User: The target is a beta/gamma crystallin 'Greek key' domain-containing protein from Osteoglossocephalai, possibly a single domain of it.

Target sequence: MSSGYFMVYDRSNFMGNQYFMRRGEYSDYQRMFGWNDCVRSCRMIPMHHGSYRMRLYNRMDFGGQMMELMDDCPNTMDRFHMSDFMSCNVMDGHWLMYEHPNYRGRMMYMRPGEYRNFRDWGWGMNSKIGSVRRIMDGI

Starting minibinder, 80 residues: MPKYFLFAPGKQVELSEEDVKELQKLDTAKEIISFLRKRFGLSKDDPLILIKISGNKIKIVESSSDDPDLEEVFRRRKRR

The predicted pose of the binder on its target:
């Protein structure tokens, strides 16, 4: 079992492209992560026990349509008929959001808290959320 | 030559070639963590993460928080 989970960022202050890592070696990271030889910040991910809950919104500041998740979502278009979310409220647990279905493409780590405008984290108008999964034991 | 990056409170630094040569002489996690704390002025309780990049490979080499849930729950940013 891995001793911990980490997020690695290519800009300081936990900004920029984000990559989920466990202990171990990752080959071919440039193709997977698309990053050019820089790691600028890194943080450990705490383990969460109990329920998972988050709400996705298709407009900023929790506006527009709301979609609630309490488990993994491998395809937001299949489940919610949308993928253009702009804000979220993470009530319980730690999560990974991905640009494409089936946990592929650009990823973003979401901690409990309010994300009122995804643009503040570099996730702009051209970014979609195609899948979302929980960070839990055994991921 | 592999690049090593250290992340700790108030520090985000790439190790120099001299630091890498010293690091590569060490065999255990305790030796590596002790070296980094002494070299970069970290306290005993400061969390740290050491990342190695070599060619197309990246690895989490060491962490002073091998059980991140326990460390995070106690909020071990600094002693006290």
């Amino acid at each position: 079992m891995s001793s911990g989970y980490f997020m690695v960022y290519d800009r300081s202050n936990f900004m920029g492209n984000q990559y989920f890592m466990r202990r171990g070696e990752y080959s071919d990271y440039q193709r997977m992560f698309g990053w050019n030889d820089c790691v600028r910040s890194c943080r450990m991910i705490p383990m969460h026990h109990g329920s998972y809950r988050m709400r996705l919104y298709n407009r900023m500041d929790f506006g527009g349509q709301m979609m609630e998740l309490m488990d993994d979502c491998p395809n937001t278009m299949d489940r919610f008929h949308m993928s253009d979310f702009m804000s979220c409220n993470v009530m319980d647990g730690h999560w990974l959001m991905y640009e494409h279905p089936n946990y592929r493409g650009r990823m973003m780590y979401m901690r409990p808290g309010e994300y009122r405008n995804f643009r503040d984290w570099g996730w702009g108008m051209n970014s979609k959320i195609g899948s979302v999964r929980r960070i839990m034991d055994g991921i | 030559m592999p690049k090593y990056f250290l992340f700790a409170p108030g520090k985000q630094v790439e190790l120099s070639e001299e630091d890498v040569k010293e690091l590569q002489k060490l065999d255990t996690a305790k030796e590596i963590i002790s070296f980094l704390r002494k070299r970069f002025g970290l306290s005993k309780d400061d969390p740290l993460i050491l990342i190695k990049i070599s060619g197309n490979k990246i690895k989490i080499v060491e962490s002073s928080s091998d059980d991140p849930d326990l460390e995070e729950v106690f909020r071990r940013r600094k002693r006290r």

Where does the binder sit?

Expert: All structures and binding effects here are computed, not measured. The site combines a largely nonpolar target surface, including F6, M21, C42 and M44, with the stretch from E25 to Y29. The binder's fourth strand runs along that stretch, with a backbone hydrogen bond from its I58 to target Y26. Binder F7, I49, I58 and I60 supply hydrophobic packing.

User: My colleague thinks the K59P mutant binds more poorly than the starting design. Is that so?

Expert: Yes, it is predicted to bind more poorly. Binder K59, in the fourth strand, lies against target E25, and with proline no reliable pose emerges. Proline lacks an amide hydrogen and restricts the backbone, so it probably distorts the strand. The starting sequence remains the working design.

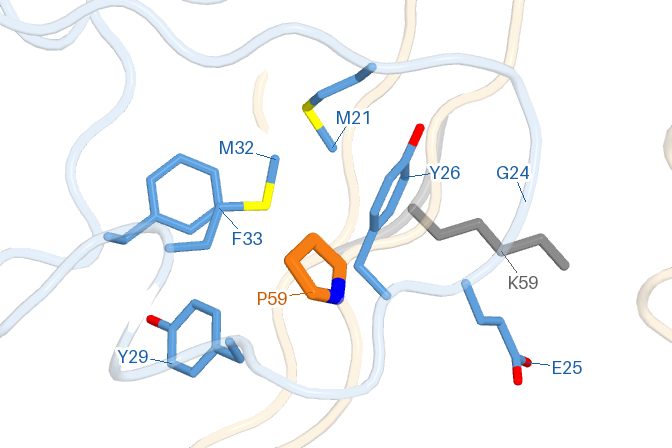
K59P near target E25 and Y26, with the old side chain gray, the new one orange and target residues blue. Only one of the repeated predictions is pictured each time, with dashes for its possible hydrogen bonds; the text goes by what most predictions agree on, which may be fewer bonds.

User: Should F7N with Q12M bind worse than the working design?

Expert: Yes, worse in the predictions. Binder F7, in the first strand, covers target V39 through C42, while Q12, in the second, hydrogen-bonds to target S12. The mutant has no dependable placement. Losing either the aromatic ring or the polar amide could be responsible.

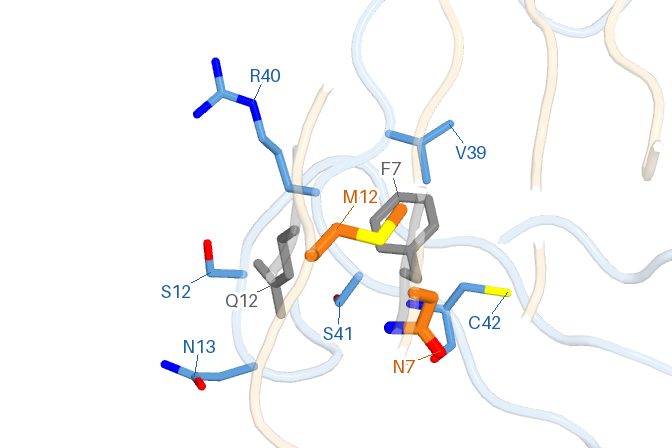
F7N and Q12M with target S12, N13 and V39 through C42.

User: Would F7I, K57N, I58M and E62K together improve our hit?

Expert: No, they are a predicted setback. Binder F7 again gives up its ring. In the fourth strand, K57 originally meets target E25 and S27, I58 nestles among target M21, Y26 and Y29, and E62 has no steady partner. The mutant's pose is uncertain, and no single swap can be blamed.

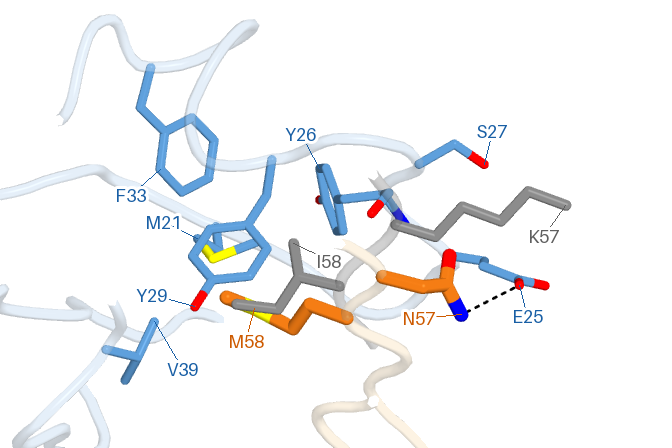
I58M and K57N with target M21, E25, Y26, S27 and Y29.

User: True or false: with V73S, the binder no longer binds as well.

Expert: False; it is predicted to bind better, and V73S enters the working design. Neither residue at this third-helix position steadily touches the target. Elsewhere, binder I60 gains a backbone hydrogen bond with target G24, and binder E62 hydrogen-bonds to target S2 and rests on F6. Binder Q12, K57 and S63 lose their respective contacts with target S12, E25 and F6. The contacts do not explain how the swap brings this about.

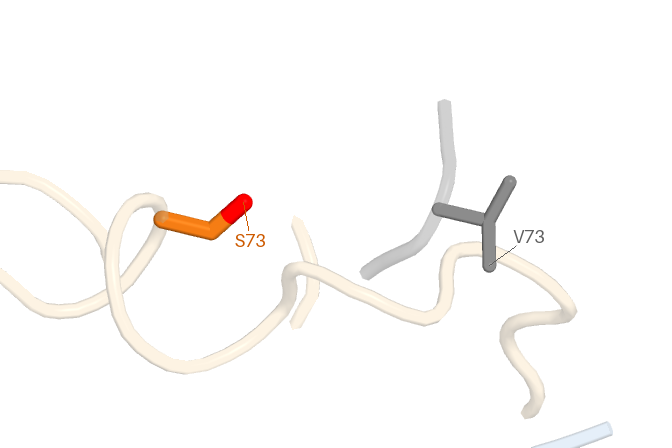
V73S, with the old binder laid onto the new pose.

User: Is my colleague right to suspect that I60L weakens binding?

Expert: Yes, predicted binding is far weaker. Besides its backbone bond to target G24, binder I60 presses against target F6 and R23. Leucine yields no trustworthy pose. Isoleucine branches close to the backbone, which favors strands and may also supply the shape this spot needs.

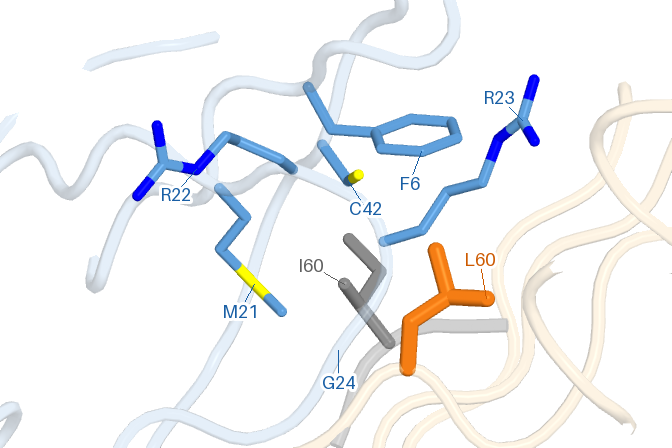
I60L with target F6, M21, R23 and G24.

User: We are deciding what to keep. Should D66W bind worse than the working design?

Expert: Yes, it is expected to bind worse. Binder D66 sits in a loop without a steady target contact, and tryptophan only grazes target M44. Binder K57 and S63 regain target E25 and F6, but the backbone bond to target G24 disappears, as do binder E62's contacts with target S2 and F6. That looks like a poor exchange.

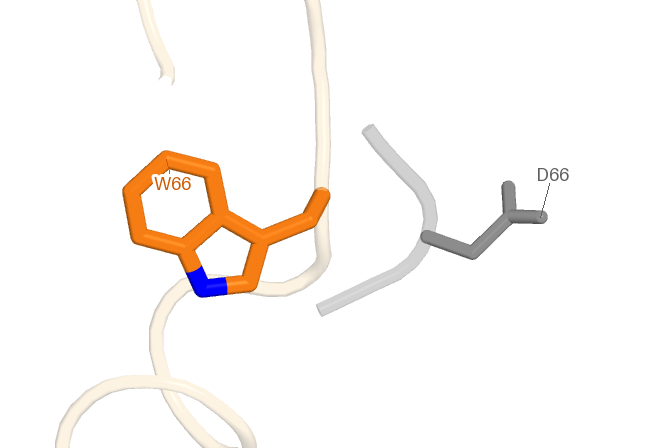
D66W, with the old binder overlaid on the new pose.

User: Would moving to I49L improve our hit?

Expert: No, the prediction is a setback. Binder I49, in the third strand, sits on target F6 and C42, and the leucine mutant cannot be placed with confidence. Hydrophobicity is preserved, so the loss of branching near the backbone may be the trouble.

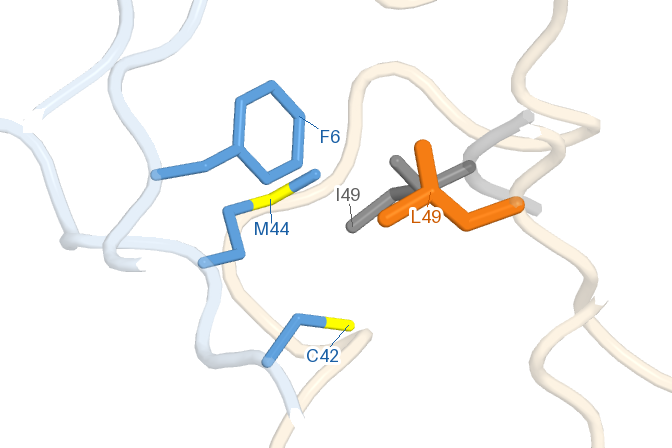
I49L with target F6, C42 and M44.

User: True or false: I58L leaves the binder holding the target less well.

Expert: False; modelled binding is far better, and I58L is carried forward. Leucine keeps the packing against target M21, Y26 and Y29 and the backbone bond to Y26. Contact with target W35 goes, as does that between binder I51 and target C42. With no new partner to explain the gain, leucine may simply fit this largely aromatic pocket more comfortably.

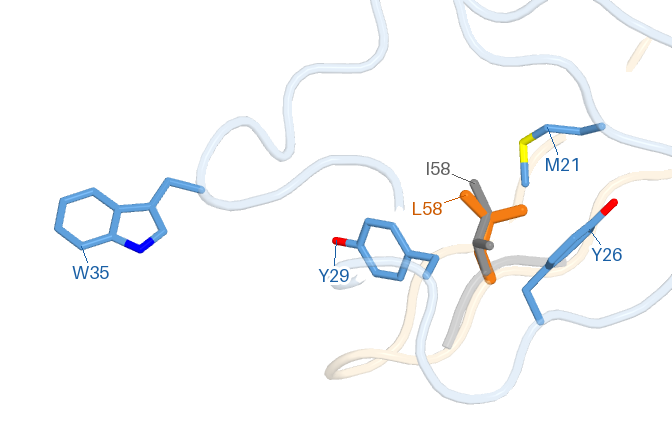
I58L with target M21, Y26, Y29 and W35.

User: My colleague expects poorer binding from E72R. Do you agree?

Expert: No, predicted binding is comparable, and the working design keeps E72. Neither side chain at this third-helix position steadily contacts the target, which probably explains why reversing the charge matters little.

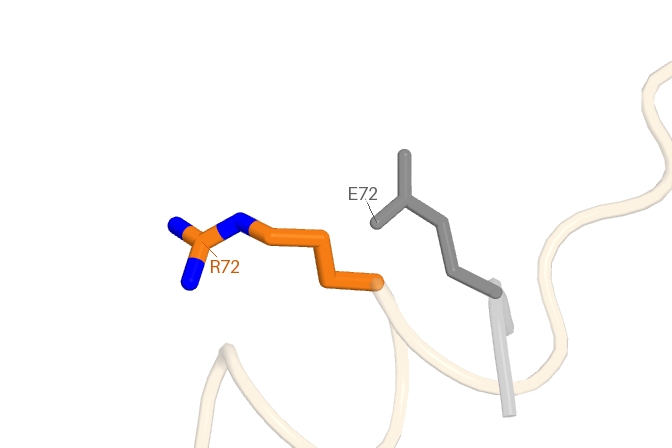
E72R on the binder.

User: Should we expect the S64V mutant to bind worse?

Expert: Yes, far worse by prediction. The binder's loop serine brushes target S2, whereas valine brushes target M44 in a shifted pose. Binder I51 and S63 pick up target C42 and F6, but binder Q12 leaves target S41, and binder E62 loses target S2 and F6. The cost may come from this rearrangement more than from valine's own contacts.

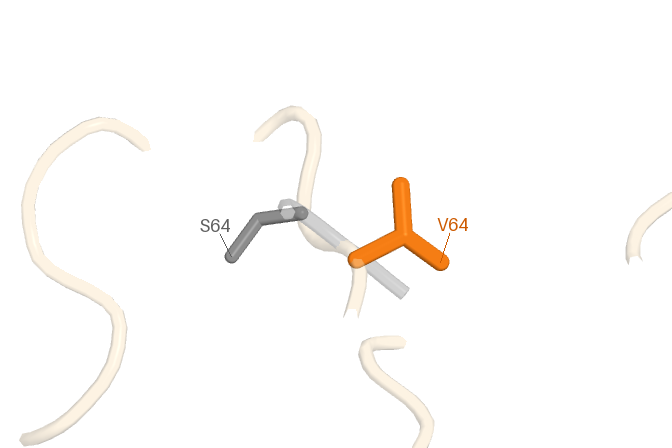
S64V, with the old binder superimposed on the new pose.

User: Would N56K with K59R improve on the working design?

Expert: Yes, the pair is a computed improvement, and both swaps stay. In the binder's loop, K56 retains the backbone bond to target Y29 and adds packing against target D28. Binder R59 only skims target G24 and E25, where lysine lay against E25, and binder L58 loses its packing on target Y26. A positive side chain plausibly suits the acidic D28, but neither swap is tested alone.

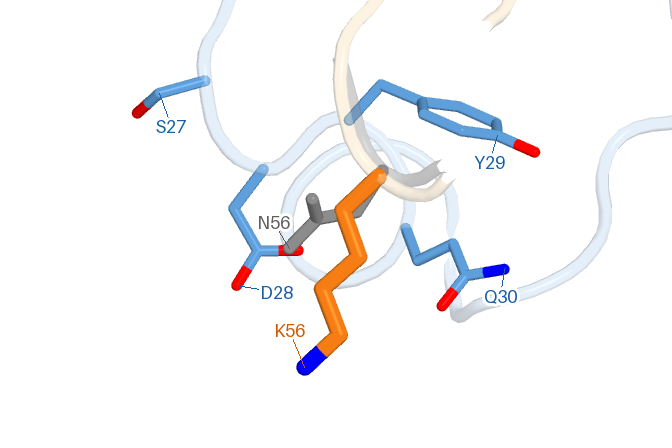
N56K with target S27, D28, Y29 and Q30.

User: True or false: with G55V, binding falls below that of the working design.

Expert: True, it is predicted to bind far less well. Binder G55 lightly touches target Y29 from the loop before the fourth strand, and valine leaves the pose unresolved. This turn may need backbone angles that glycine adopts easily and valine resists.

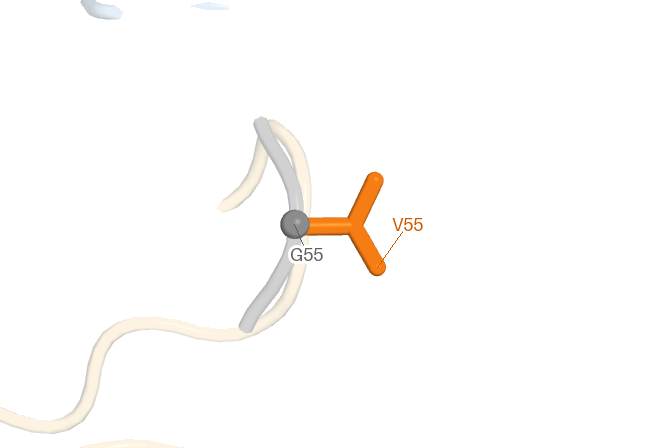
G55V on the binder.

User: Does F5M with L58Y bind more poorly, as my colleague believes?

Expert: Yes, far more poorly in the predictions. Binder F5, in the first strand, rests on target V39, and binder L58 fits against target M21 and Y29. No convincing pose is found for the mutant. Tyrosine may crowd the pocket, though losing the F5 ring could also matter.

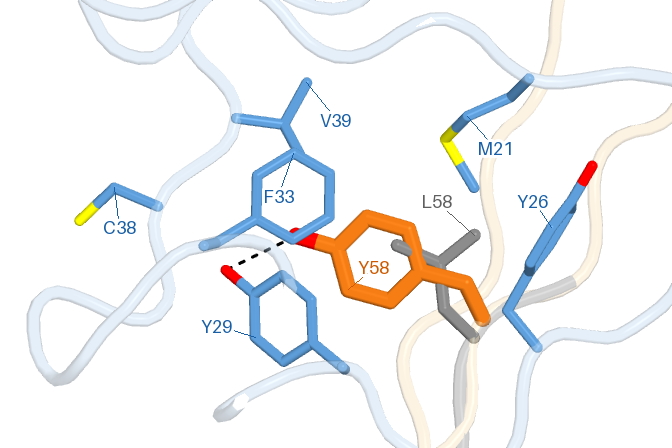
L58Y with target M21, Y26, Y29 and F33.

User: Should a mutant combining I49V, S64V, R76L and R77F bind worse than the working design?

Expert: No, it is predicted to bind better, and all four swaps are kept. Binder V49 holds target F6, C42 and M44 while letting go of R43, and binder V64 settles against target S2. Positions 76 and 77, in the binder's third helix, make no steady target contact before or after. Binder Q12 gains a hydrogen bond to the backbone of target N13, and binder L58 and I60 regain packing on target Y26 and R23, respectively.

Valine preserves the branching at position 49, but no swap can be credited individually. S64V alone is strongly unfavorable in an earlier design, so its effect appears to depend on context.

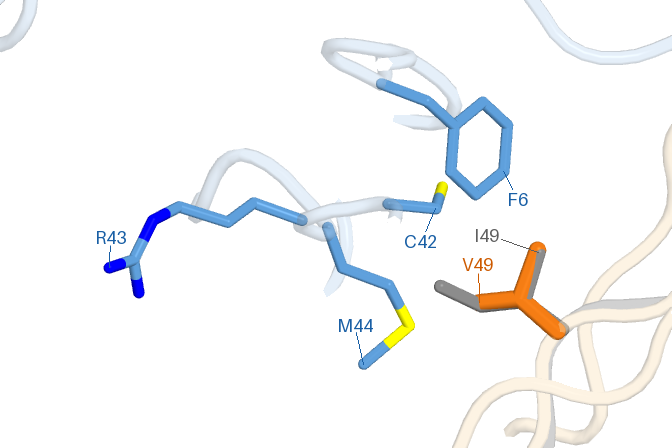
I49V with target F6, C42, R43 and M44.

User: Would adopting R59S improve our hit?

Expert: No, it is a modelled setback. In the working design, binder R59 now lies along target E25 and forms a salt bridge with it. Serine, short and uncharged, makes only glancing contact with target G24 and E25. The missing charge pair is a likely cause, although binder Q12 also loses its bond to target N13, and binder L58 its packing on target Y26.

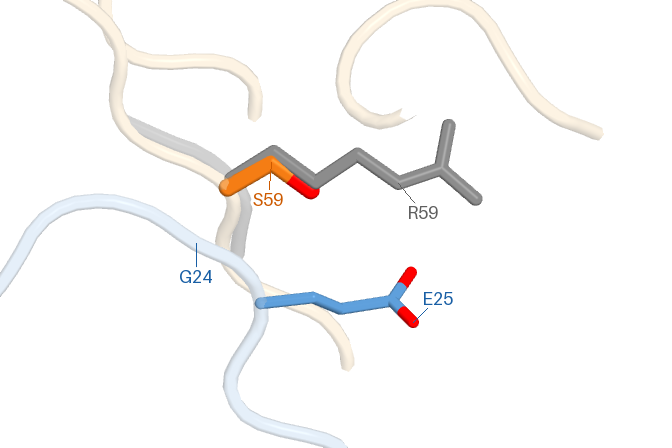
R59S with target G24 and E25.

User: True or false: D66W, made in the current working design, weakens binding.

Expert: True, it is again predicted to bind less well. Unlike the aspartate, which has no steady partner, tryptophan leans on target S2. However, binder Q12 loses its bond to target N13, and binder V49 parts from target C42. In both backgrounds, this bulky loop residue seems to disturb contacts elsewhere.

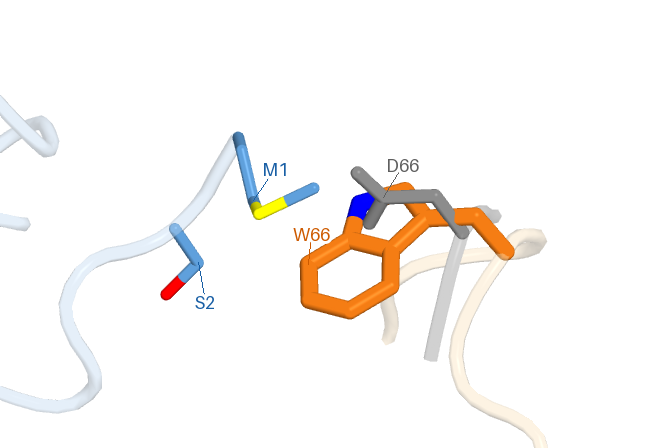
D66W with target M1 and S2.

User: My colleague thinks K56N with R59P binds more poorly. Is that true?

Expert: Yes, predicted binding is far poorer. Binder K56 contacts target D28 and bonds to the Y29 backbone, while binder R59 pairs with target E25; the mutant has no reliable pose. Asparagine is tolerated at 56 in earlier designs, so proline in the strand is the likelier culprit, though the two are not separated here.

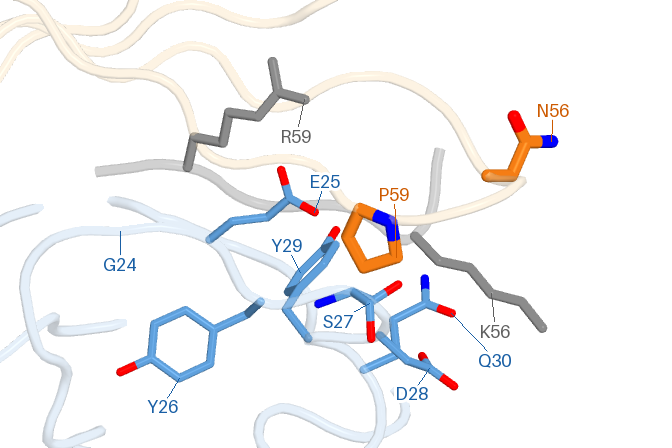
K56N and R59P laid onto the earlier design's pose, with target G24 through Q30.

User: Which design is best overall?

Expert: The working design carrying I49V, N56K, I58L, K59R, S64V, V73S, R76L and R77F. It is predicted to bind far better than the start, with a confidently modelled interface.

Its sequence: MPKYFLFAPGKQVELSEEDVKELQKLDTAKEIISFLRKRFGLSKDDPLVLIKISGKKLRIVESVSDDPDLEESFRLFKRR

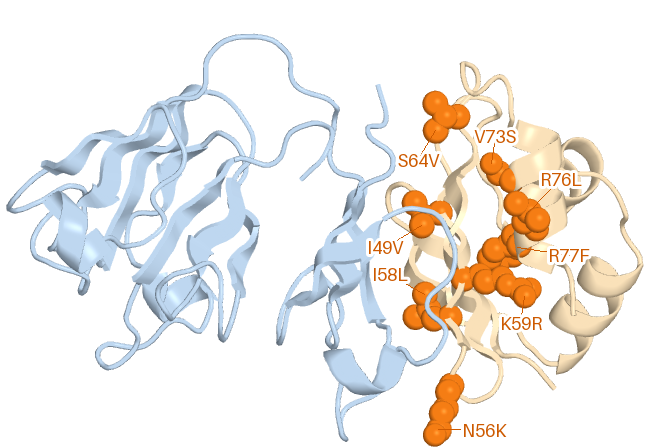
The final complex, with the target pale blue, the binder pale orange and side chains that differ from the start as orange spheres.

User: What does this target want from a binder?

Expert: The predictions favor a strand and adjoining loop whose backbone, at binder positions 56, 58 and 60, hydrogen-bonds to target Y29, Y26 and G24. Around these bonds they favor particular hydrophobic shapes: leucine at 58 against target M21, Y26 and Y29, isoleucine at 60 against target F6 and R23, and valine or isoleucine at 49 over target F6, C42 and M44. Binder F7 seems worth keeping on target V39 through C42, though it is only changed alongside other swaps.

At the polar edge, they favor positive side chains at binder 56 and 59, beside target D28 and E25. In the best design, binder E62 also hydrogen-bonds to target S2 and forms a salt bridge with R23, while binder R79 pairs with target E25.

In the binder, they disfavor proline or serine at 59, valine in place of G55, tryptophan at 66, and leucine at 49 or 60. The same isoleucine-to-leucine swap is strongly favored at 58, so even a conservative change has to be judged by where it sits.